# A helical minibinder for an MmcQ-like protein

The binder covers a patch of strands and loops on an MmcQ-like protein from Gammaproteobacteria. Aromatic and methionine side chains line this surface, with charged residues around them. All structures here are predicted, and effects on binding are computed from them rather than measured.

Target sequence: MEQVHLEHYLHNLKAAQQDYPFGPDVLVYKVMGKMFALLTKNEAGCSVNLKAQPSDVEVLVDEFMAISPGYHMNKRHWITVKLKGDVPAGMIENLAGQSYALVVSKLTKKLQLELDELAYIGKE

Starting binder, 63 residues: QEEFEEALRDLIRFMIEFARAMLRYLRRRAERGESPEEFEEEARRRIRSSLEVFLDLLEDARD

In silico complex, binder last:
Amino acid sequence: MEQVHLEHYLHNLKAAQQDYPFGPDVLVYKVMGKMFALLTKNEAGCSVNLKAQPSDVEVLVDEFMAISPGYHMNKRHWITVKLKGDVPAGMIENLAGQSYALVVSKLTKKLQLELDELAYIGKE
Amino acid sequence: QEEFEEALRDLIRFMIEFARAMLRYLRRRAERGESPEEFEEEARRRIRSSLEVFLDLLEDARD
């Protein structure tokens, strides 16, 4: 999967905010102030850190060479996916969407309501 | 527990990578001859944003 395609997918998730506090080689994606994706480019290639259910983490890491436990993150709840490898691009998008949904599900009720209201008022 | 300690060690490693990235940023700005005022605001913003990420990761480790 190409990095720019994943960036577009992540940026188009509802109320997603992109930042680069670690410089241009590391892109942080947040929803309502909570990180749901971290996209890294280095000499080894491009990878994305995504949140996942612990049971899914175990299965994904076991089934895919391009998936490992989350680098720099809680290894029970995060995976690292190499964009170039044995994971299809459509699956990477699905995993990114699931990370977003998981993070949203853990937001406070107040923040979930605020997020829902953005959808009703306008698609900024 | 042991999972929390490992997550804390990973967070510390991540903070070290942030410091290296910030040093590269400051070096590049100085090489261009940019004034401290021009990059101080951006550096401060990046520090604040990175602290938010680190706190999120710490909360995840506590689960």
């Amino acid at each position: 999967m190409e990095q720019v395609h994943l960036e577009h997918y992540l940026h188009n998730l509802k109320a997603a905010q992109q930042d680069y506090p670690f410089g241009p080689d590391v892109l942080v994606y947040k929803v309502m102030g909570k990180m749901f994706a971290l996209l890294t480019k280095n000499e080894a290639g491009c990878s994305v850190n995504l949140k996942a259910q612990p049971s899914d983490v175990e299965v994904l890491v076991d089934e895919f060479m391009a998936i490992s436990p989350g680098y720099h993150m809680n290894k029970r709840h995060w995976i690292t996916v190499k964009l170039k490898g044995d994971v299809p691009a459509g699956m990477i998008e699905n995993l990114a969407g699931q990370s977003y949904a998981l993070v949203v599900s853990k937001l406070t009720k107040k923040l979930q309501l605020e997020l829902d209201e953005l959808a009703y008022i306008g698609k900024e | 527990q042991e999972e929390f300690e490992e997550a804390l060690r990973d967070l510390i490693r991540f903070m070290i990578e942030f410091a290296r990235a910030m040093l590269r940023y400051l070096r590049r700005r100085a090489e261009r001859g940019e004034s401290p005022e021009e990059f101080e605001e951006e550096a401060r913003r990046r520090i604040r944003s990175s602290l938010e990420v680190f706190l999120d990761l710490l909360e995840d480790a506590r689960d």

Binder helix 1 lies against target Phe22, Leu38 and His72. Helix 2 runs from target Asp19 and Pro21, past Met35, to Lys51 and Trp78. Each mutant is built on the working design, the best so far, and compared with it. Residues belong to the binder unless assigned to the target.

## 1. p.Ala21Arg + p.Asp56Glu

Relative to the starting design, p.Ala21Arg + p.Asp56Glu makes a better predicted binder. On helix 1, Ala21 touches target Phe22, whereas arginine reaches target Val26 and hydrogen-bonds to the Lys41 backbone. On helix 2, Glu56 trades a salt bridge with target Lys34 for packing against Lys34 and Met35, keeping its hydrogen bond to the Met35 backbone. Extra reach may help at either position. Both substitutions enter the working design.

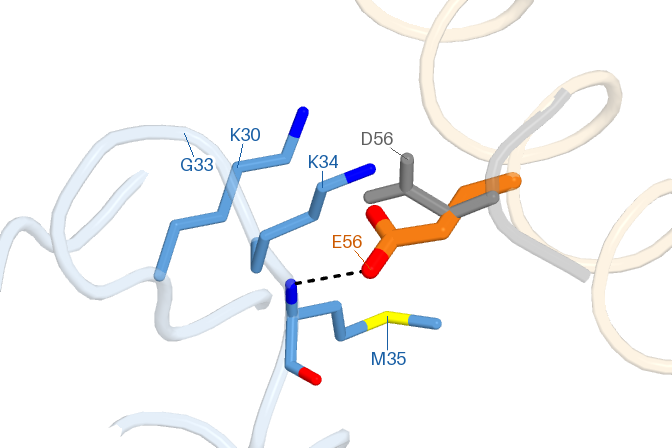
p.Asp56Glu beside target Lys30, Lys34 and Met35, with the old side chain gray, the new one orange and target residues blue. Only one of the repeated predictions is pictured each time, with dashes for its possible hydrogen bonds; only those that persist from model to model count as bonds in the text.

## 2. p.Phe18Tyr + p.Arg46Glu + p.Glu59Lys

Swapping in p.Phe18Tyr + p.Arg46Glu + p.Glu59Lys is predicted to weaken binding. Tyr18 gains a hydrogen bond to target Thr40 but loses Leu38. Arg46 packs against target Tyr20 and Pro21 and bonds to the Tyr20 backbone, while glutamate only grazes them. Lys59 brings positive charge near target Lys34. The lost arginine contacts and charge repulsion are plausible causes.

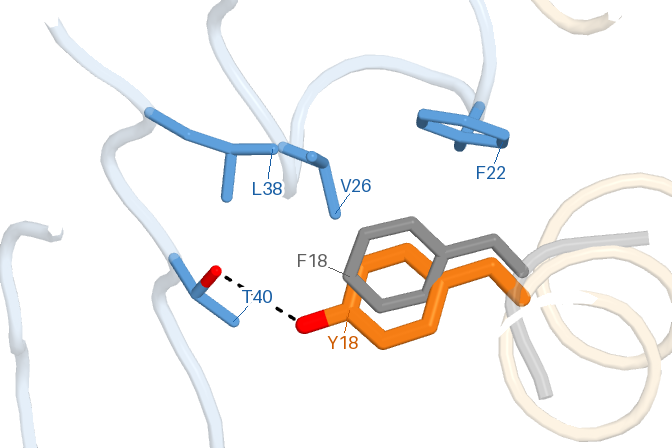
p.Phe18Tyr among target Phe22, Val26, Leu38 and Thr40.

## 3. p.Asp10Ser + p.Phe18Tyr

By the model's reckoning, p.Asp10Ser + p.Phe18Tyr binds about as well as the working design. Ser10 still touches target His72 but gives up aspartate's hydrogen bonds to it and the salt bridge with Lys75. Tyr18 retains phenylalanine's packing and adds the bond to target Thr40. The changes may offset each other, or both may matter little. Neither is kept.

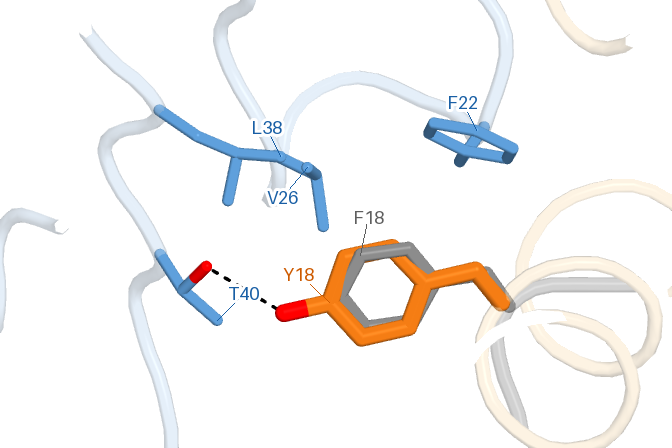
p.Phe18Tyr with target Phe22, Val26, Leu38 and Thr40.

## 4. p.Tyr25Arg + p.Glu52Asp

Carrying p.Tyr25Arg + p.Glu52Asp, the modelled complex appears less stable. In the working design, Tyr25 rests on target Tyr20, Gly23 and Pro24, and Glu52 pairs with target Lys30. The mutant cannot be placed reliably, so its contacts are unknown. Arginine may fit the loop less well than a ring, or aspartate may fall short of the lysine.

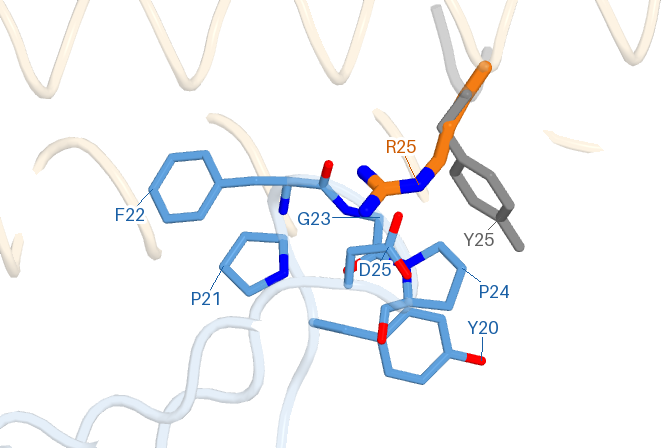
p.Tyr25Arg, laid onto the earlier design's pose, beside target Tyr20 through Asp25.

## 5. p.Leu57Val + p.Ala61Phe

One would expect p.Leu57Val + p.Ala61Phe to bind about as tightly as the working design. Near the end of helix 2, Leu57 touches target Met35 and Met73, but the shorter valine reaches only Met73. Phe61 packs against target Met73 and Asn74, where alanine hardly made contact, and may compensate. The working design stays.

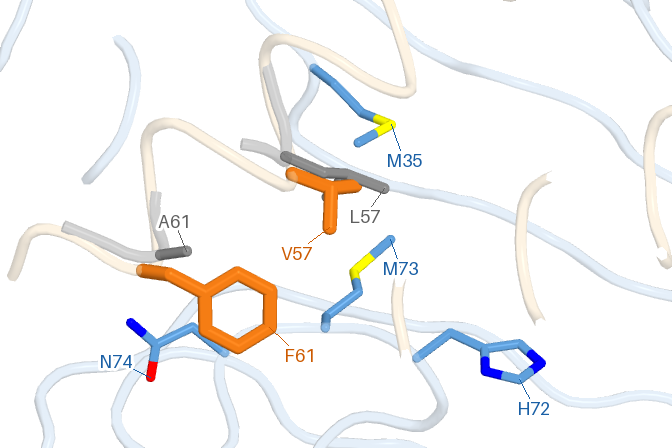
p.Leu57Val and p.Ala61Phe near target Met35, Met73 and Asn74.

## 6. p.Asp10Asn + p.Phe18His + p.Met22Leu

Calculations indicate that p.Asp10Asn + p.Phe18His + p.Met22Leu favors complex formation. Asn10 loses the bonds to target His72 and Lys75, but packs against His72 and Met73 and bonds to the Met73 backbone, a role suited to its amide. His18 keeps target Phe22 and Val26 while losing Leu38. Leu22 still touches target Phe22, without the earlier backbone hydrogen bond.

Nearby, Arg13 and Phe14 gain packing, and Arg21 loses its bond to target Lys41. The improvement cannot be assigned to one substitution, and all three are carried forward.

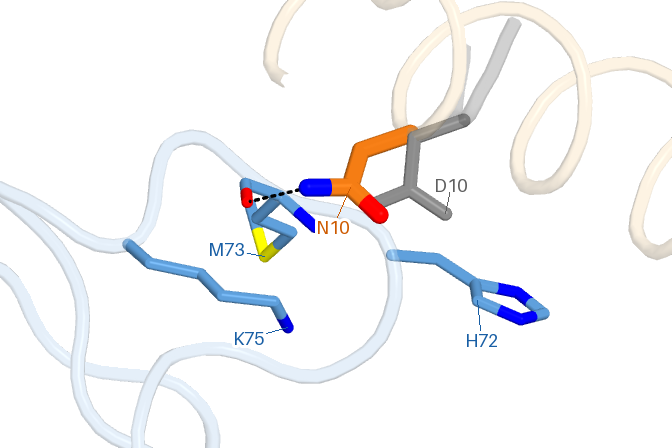
p.Asp10Asn beside target His72, Met73 and Lys75.

## 7. p.His18Met + p.Ser50Ile + p.Asp60Leu

Against the working design, p.His18Met + p.Ser50Ile + p.Asp60Leu gives a far poorer predicted binder, with no dependable binding position. Methionine removes the ring against target Phe22 and Val26. Isoleucine adds bulk where Ser50 bonds to the target's Pro21 backbone. Leucine cannot reproduce Asp60's salt bridge to target Lys51 or side-chain bond to Trp78. Any of these could contribute.

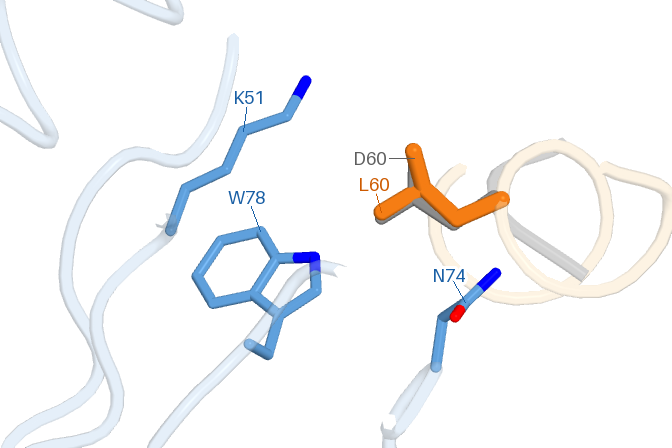
p.Asp60Leu with target Lys51, Asn74 and Trp78.

## 8. p.Ala19Ser + p.Asp60Glu + p.Ala61Ile

Introducing p.Ala19Ser + p.Asp60Glu + p.Ala61Ile is expected to strengthen binding. Glu60 preserves the links to target Lys51 and Trp78, though the backbone bond to Asn74 goes. Neither Ser19 nor Ile61 makes steady contact, and a few interactions elsewhere disappear, including Glu52 with target Lys30. The contacts do not explain the gain. This becomes the working design.

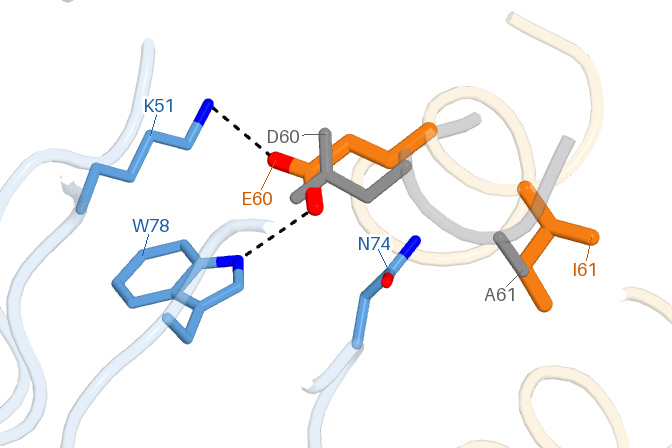
p.Asp60Glu and p.Ala61Ile near target Lys51, Asn74 and Trp78.

## 9. p.Arg13His + p.Arg46Trp

The model rates p.Arg13His + p.Arg46Trp a much weaker binder. His13 touches target His72, as arginine does. Trp46 packs against target Tyr20 and Pro21 but loses the hydrogen bond to the Tyr20 backbone. That bond, or a positive charge near target Asp19, may be worth more than a large ring, although position 13 could share the blame.

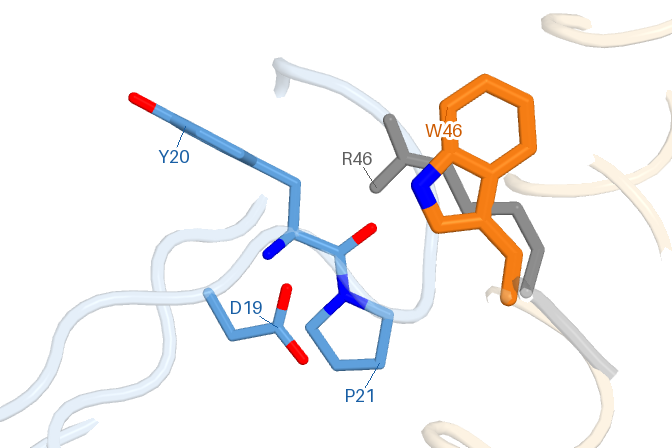
p.Arg46Trp beside target Asp19, Tyr20 and Pro21.

## 10. p.Arg13Leu + p.Glu60Lys

With p.Arg13Leu + p.Glu60Lys, the predicted complex looks less stable. Leu13 maintains contact with target His72. Lys60 loses the bond to target Trp78 and turns the salt bridge with Lys51 into a meeting of like charges, which is the likelier cause.

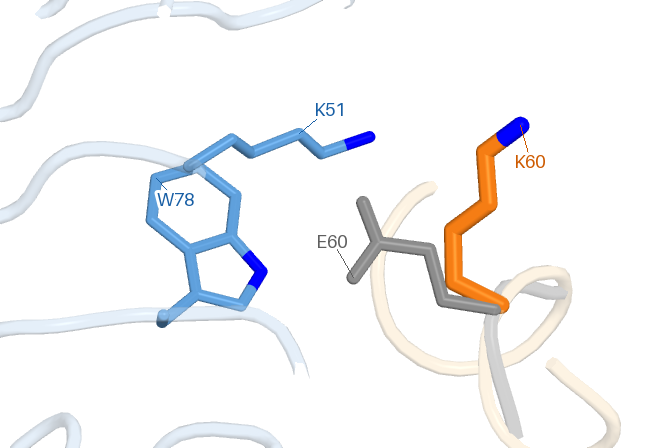
p.Glu60Lys with target Lys51 and Trp78.

## 11. p.Arg21Leu + p.Glu56Val

The p.Arg21Leu + p.Glu56Val mutant would be expected to bind more weakly. Leu21 only brushes target Phe22 and Val26, where arginine packs against Val26. Val56 gives up glutamate's packing and its bond to the target's Met35 backbone. Both sites seem to suit long side chains with polar tips.

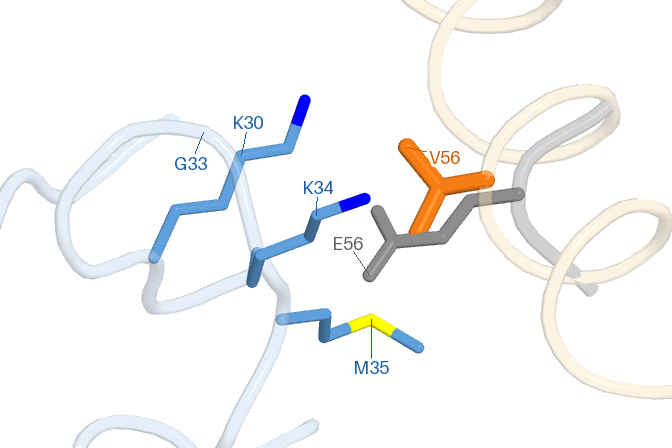
p.Glu56Val near target Lys30, Gly33, Lys34 and Met35.

## 12. p.Phe14Tyr + p.Arg45Lys

In the calculations, p.Phe14Tyr + p.Arg45Lys is roughly neutral for complex formation. Tyr14 keeps target His72 but loses Phe22 and Leu38, and Lys45 drops the salt bridge with target Asp19. Glu52 regains target Lys30, which may partly compensate. The working design is unchanged.

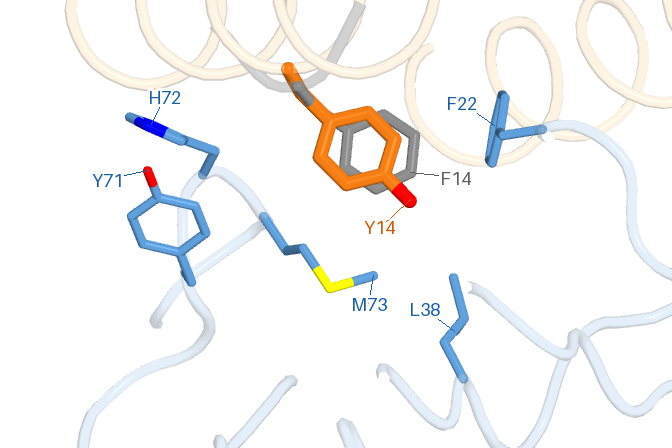
p.Phe14Tyr among target Phe22, Leu38 and His72.

## 13. p.Leu22Ile + p.Val53Asn

Relative to the working design, p.Leu22Ile + p.Val53Asn makes a far poorer binder in the prediction. Ile22 packs against target Phe22, which leucine by now only grazes. Val53 sits among target Pro21, Phe22 and Met35; asparagine loses Pro21 and bonds to Lys30. Placing an amide in this nonpolar patch probably costs more than the bond returns. Ser49 also loses its bond to target Asp19.

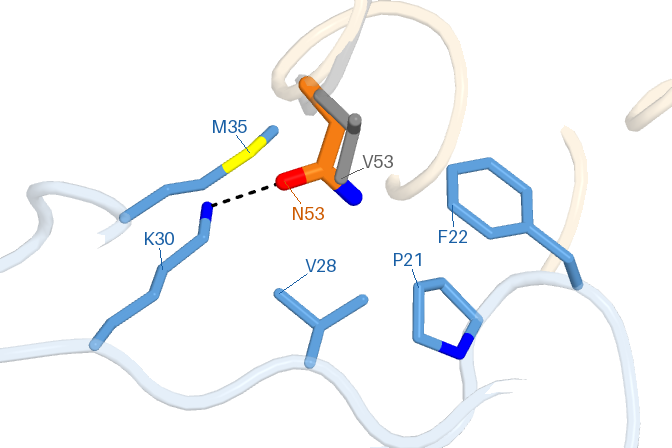
p.Val53Asn among target Pro21, Phe22, Lys30 and Met35.

## 14. p.His18Val + p.Arg45His + p.Ser49Ile

Swapping in p.His18Val + p.Arg45His + p.Ser49Ile leaves a weaker predicted binder. Val18 keeps target Phe22 but no longer reaches Val26. His45 and Ile49 both give up links to target Asp19, though Ile49 still touches Pro21. Since mutant 12 tolerates losing the Arg45 salt bridge, the smaller residue at 18 or the bulkier one at 49 may matter more.

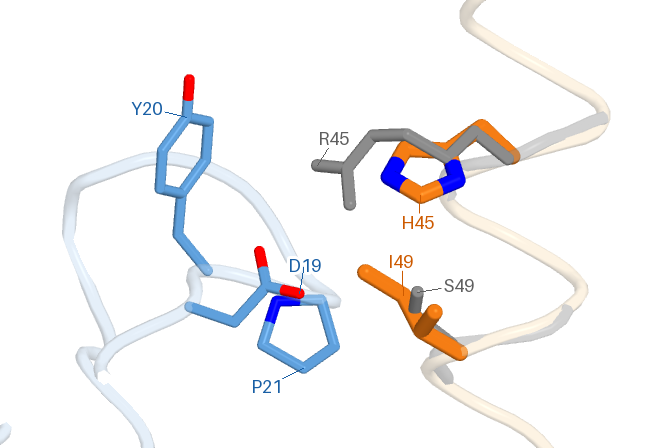
p.Ser49Ile and p.Arg45His beside target Asp19, Tyr20 and Pro21.

## 15. p.Asn10Gly + p.Tyr25Pro + p.Ser50Asp

By the model's estimate, p.Asn10Gly + p.Tyr25Pro + p.Ser50Asp binds far more weakly, and its placement is uncertain. The substitutions remove Asn10 from target His72 and Met73, take Tyr25 off target Gly23 and Pro24, and put a charge at a position facing target Phe22. Glycine and proline may also destabilize helix 1.

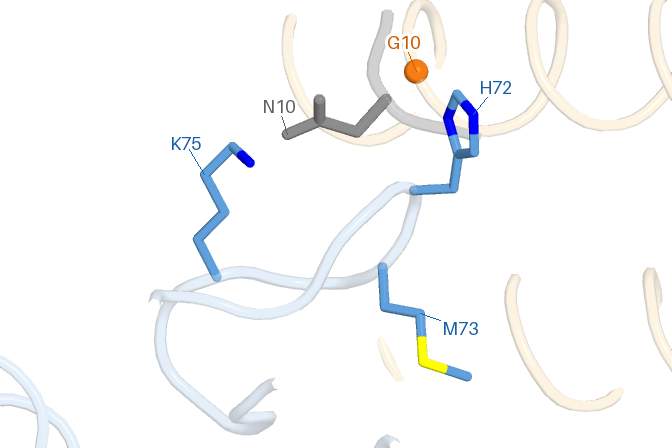
p.Asn10Gly with target His72, Met73 and Lys75.

## 16. p.Phe14Tyr + p.Tyr25Thr

Carrying p.Phe14Tyr + p.Tyr25Thr, the computed complex appears much less stable. Tyr14 again keeps only target His72. Thr25 bonds to the target's Phe22 backbone and touches Gly23, but loses Pro24. Because Tyr14 is tolerated in mutant 12, suspicion falls on losing the Tyr25 ring, a good partner for proline.

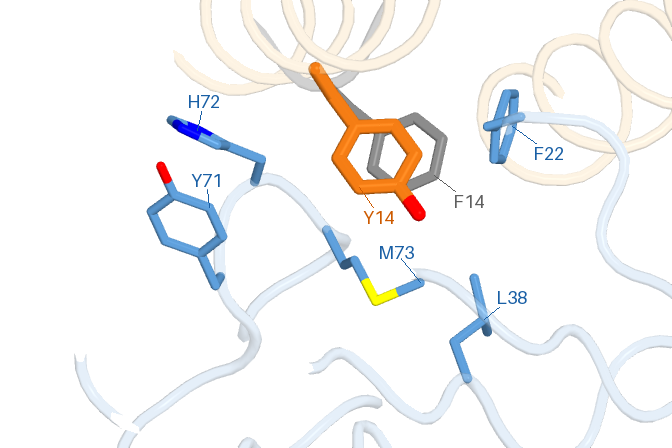
p.Phe14Tyr with target Phe22, Leu38 and His72.

## 17. p.Glu40Arg + p.Ser49Ala

One would expect p.Glu40Arg + p.Ser49Ala to bind more tightly. Position 40, on helix 2, has no steady target contact before or after. Ala49 gives up serine's bond to target Asp19 but stays against Pro21. A small, helix-favoring side chain may suit this spot, though the contacts alone do not explain the gain. Both substitutions are kept.

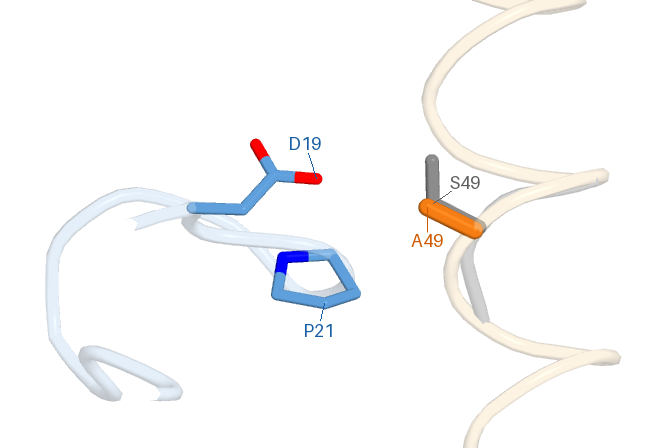
p.Ser49Ala beside target Asp19 and Pro21.

## What the target wants

The best design combines mutants 1, 6, 8 and 17. It is predicted to bind far better than the starting design, with a confidently modelled interface.

Final binder: QEEFEEALRNLIRFMIEHSRRLLRYLRRRAERGESPEEFREEARRRIRASLEVFLELLEEIRD

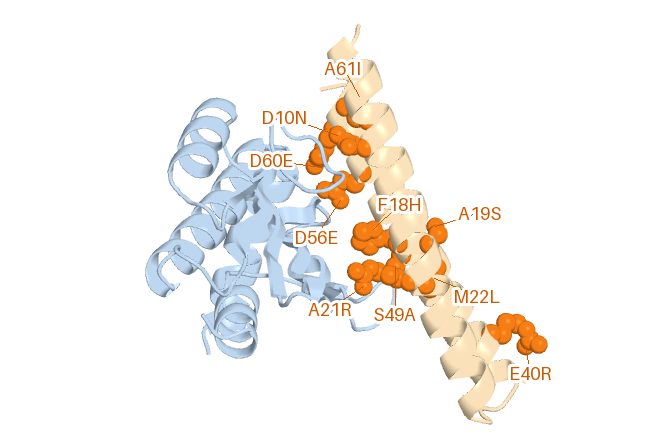
The final complex, with the target pale blue, the binder pale orange and side chains that differ from the start as orange spheres.

The predictions favor a largely nonpolar center. Phe14, His18, Leu22, Val53 and Phe54 gather around target Phe22, while Leu57 meets target Met35 and Met73. Small side chains at 49 and 50 appear to suit target Pro21 and Phe22, and an aromatic ring at 25 suits the Gly23–Pro24 turn.

At the rim, they favor polar residues with enough reach: Arg21 across target Val26 to Asn42, Arg46 at target Asp19 and the Tyr20 backbone, Glu56 at the target's Met35 backbone, and an acid at 60 for target Lys51 and Trp78. Asn10, Arg13 and Glu17 cover target His72.

They disfavor positive charge facing target Lys34 or Lys51, a polar residue at 53, bulk at 49 or 50, short nonpolar residues at 21 and 56, and replacing Tyr25 or Arg46. Every mutant combines substitutions, so these preferences for individual positions remain inferences.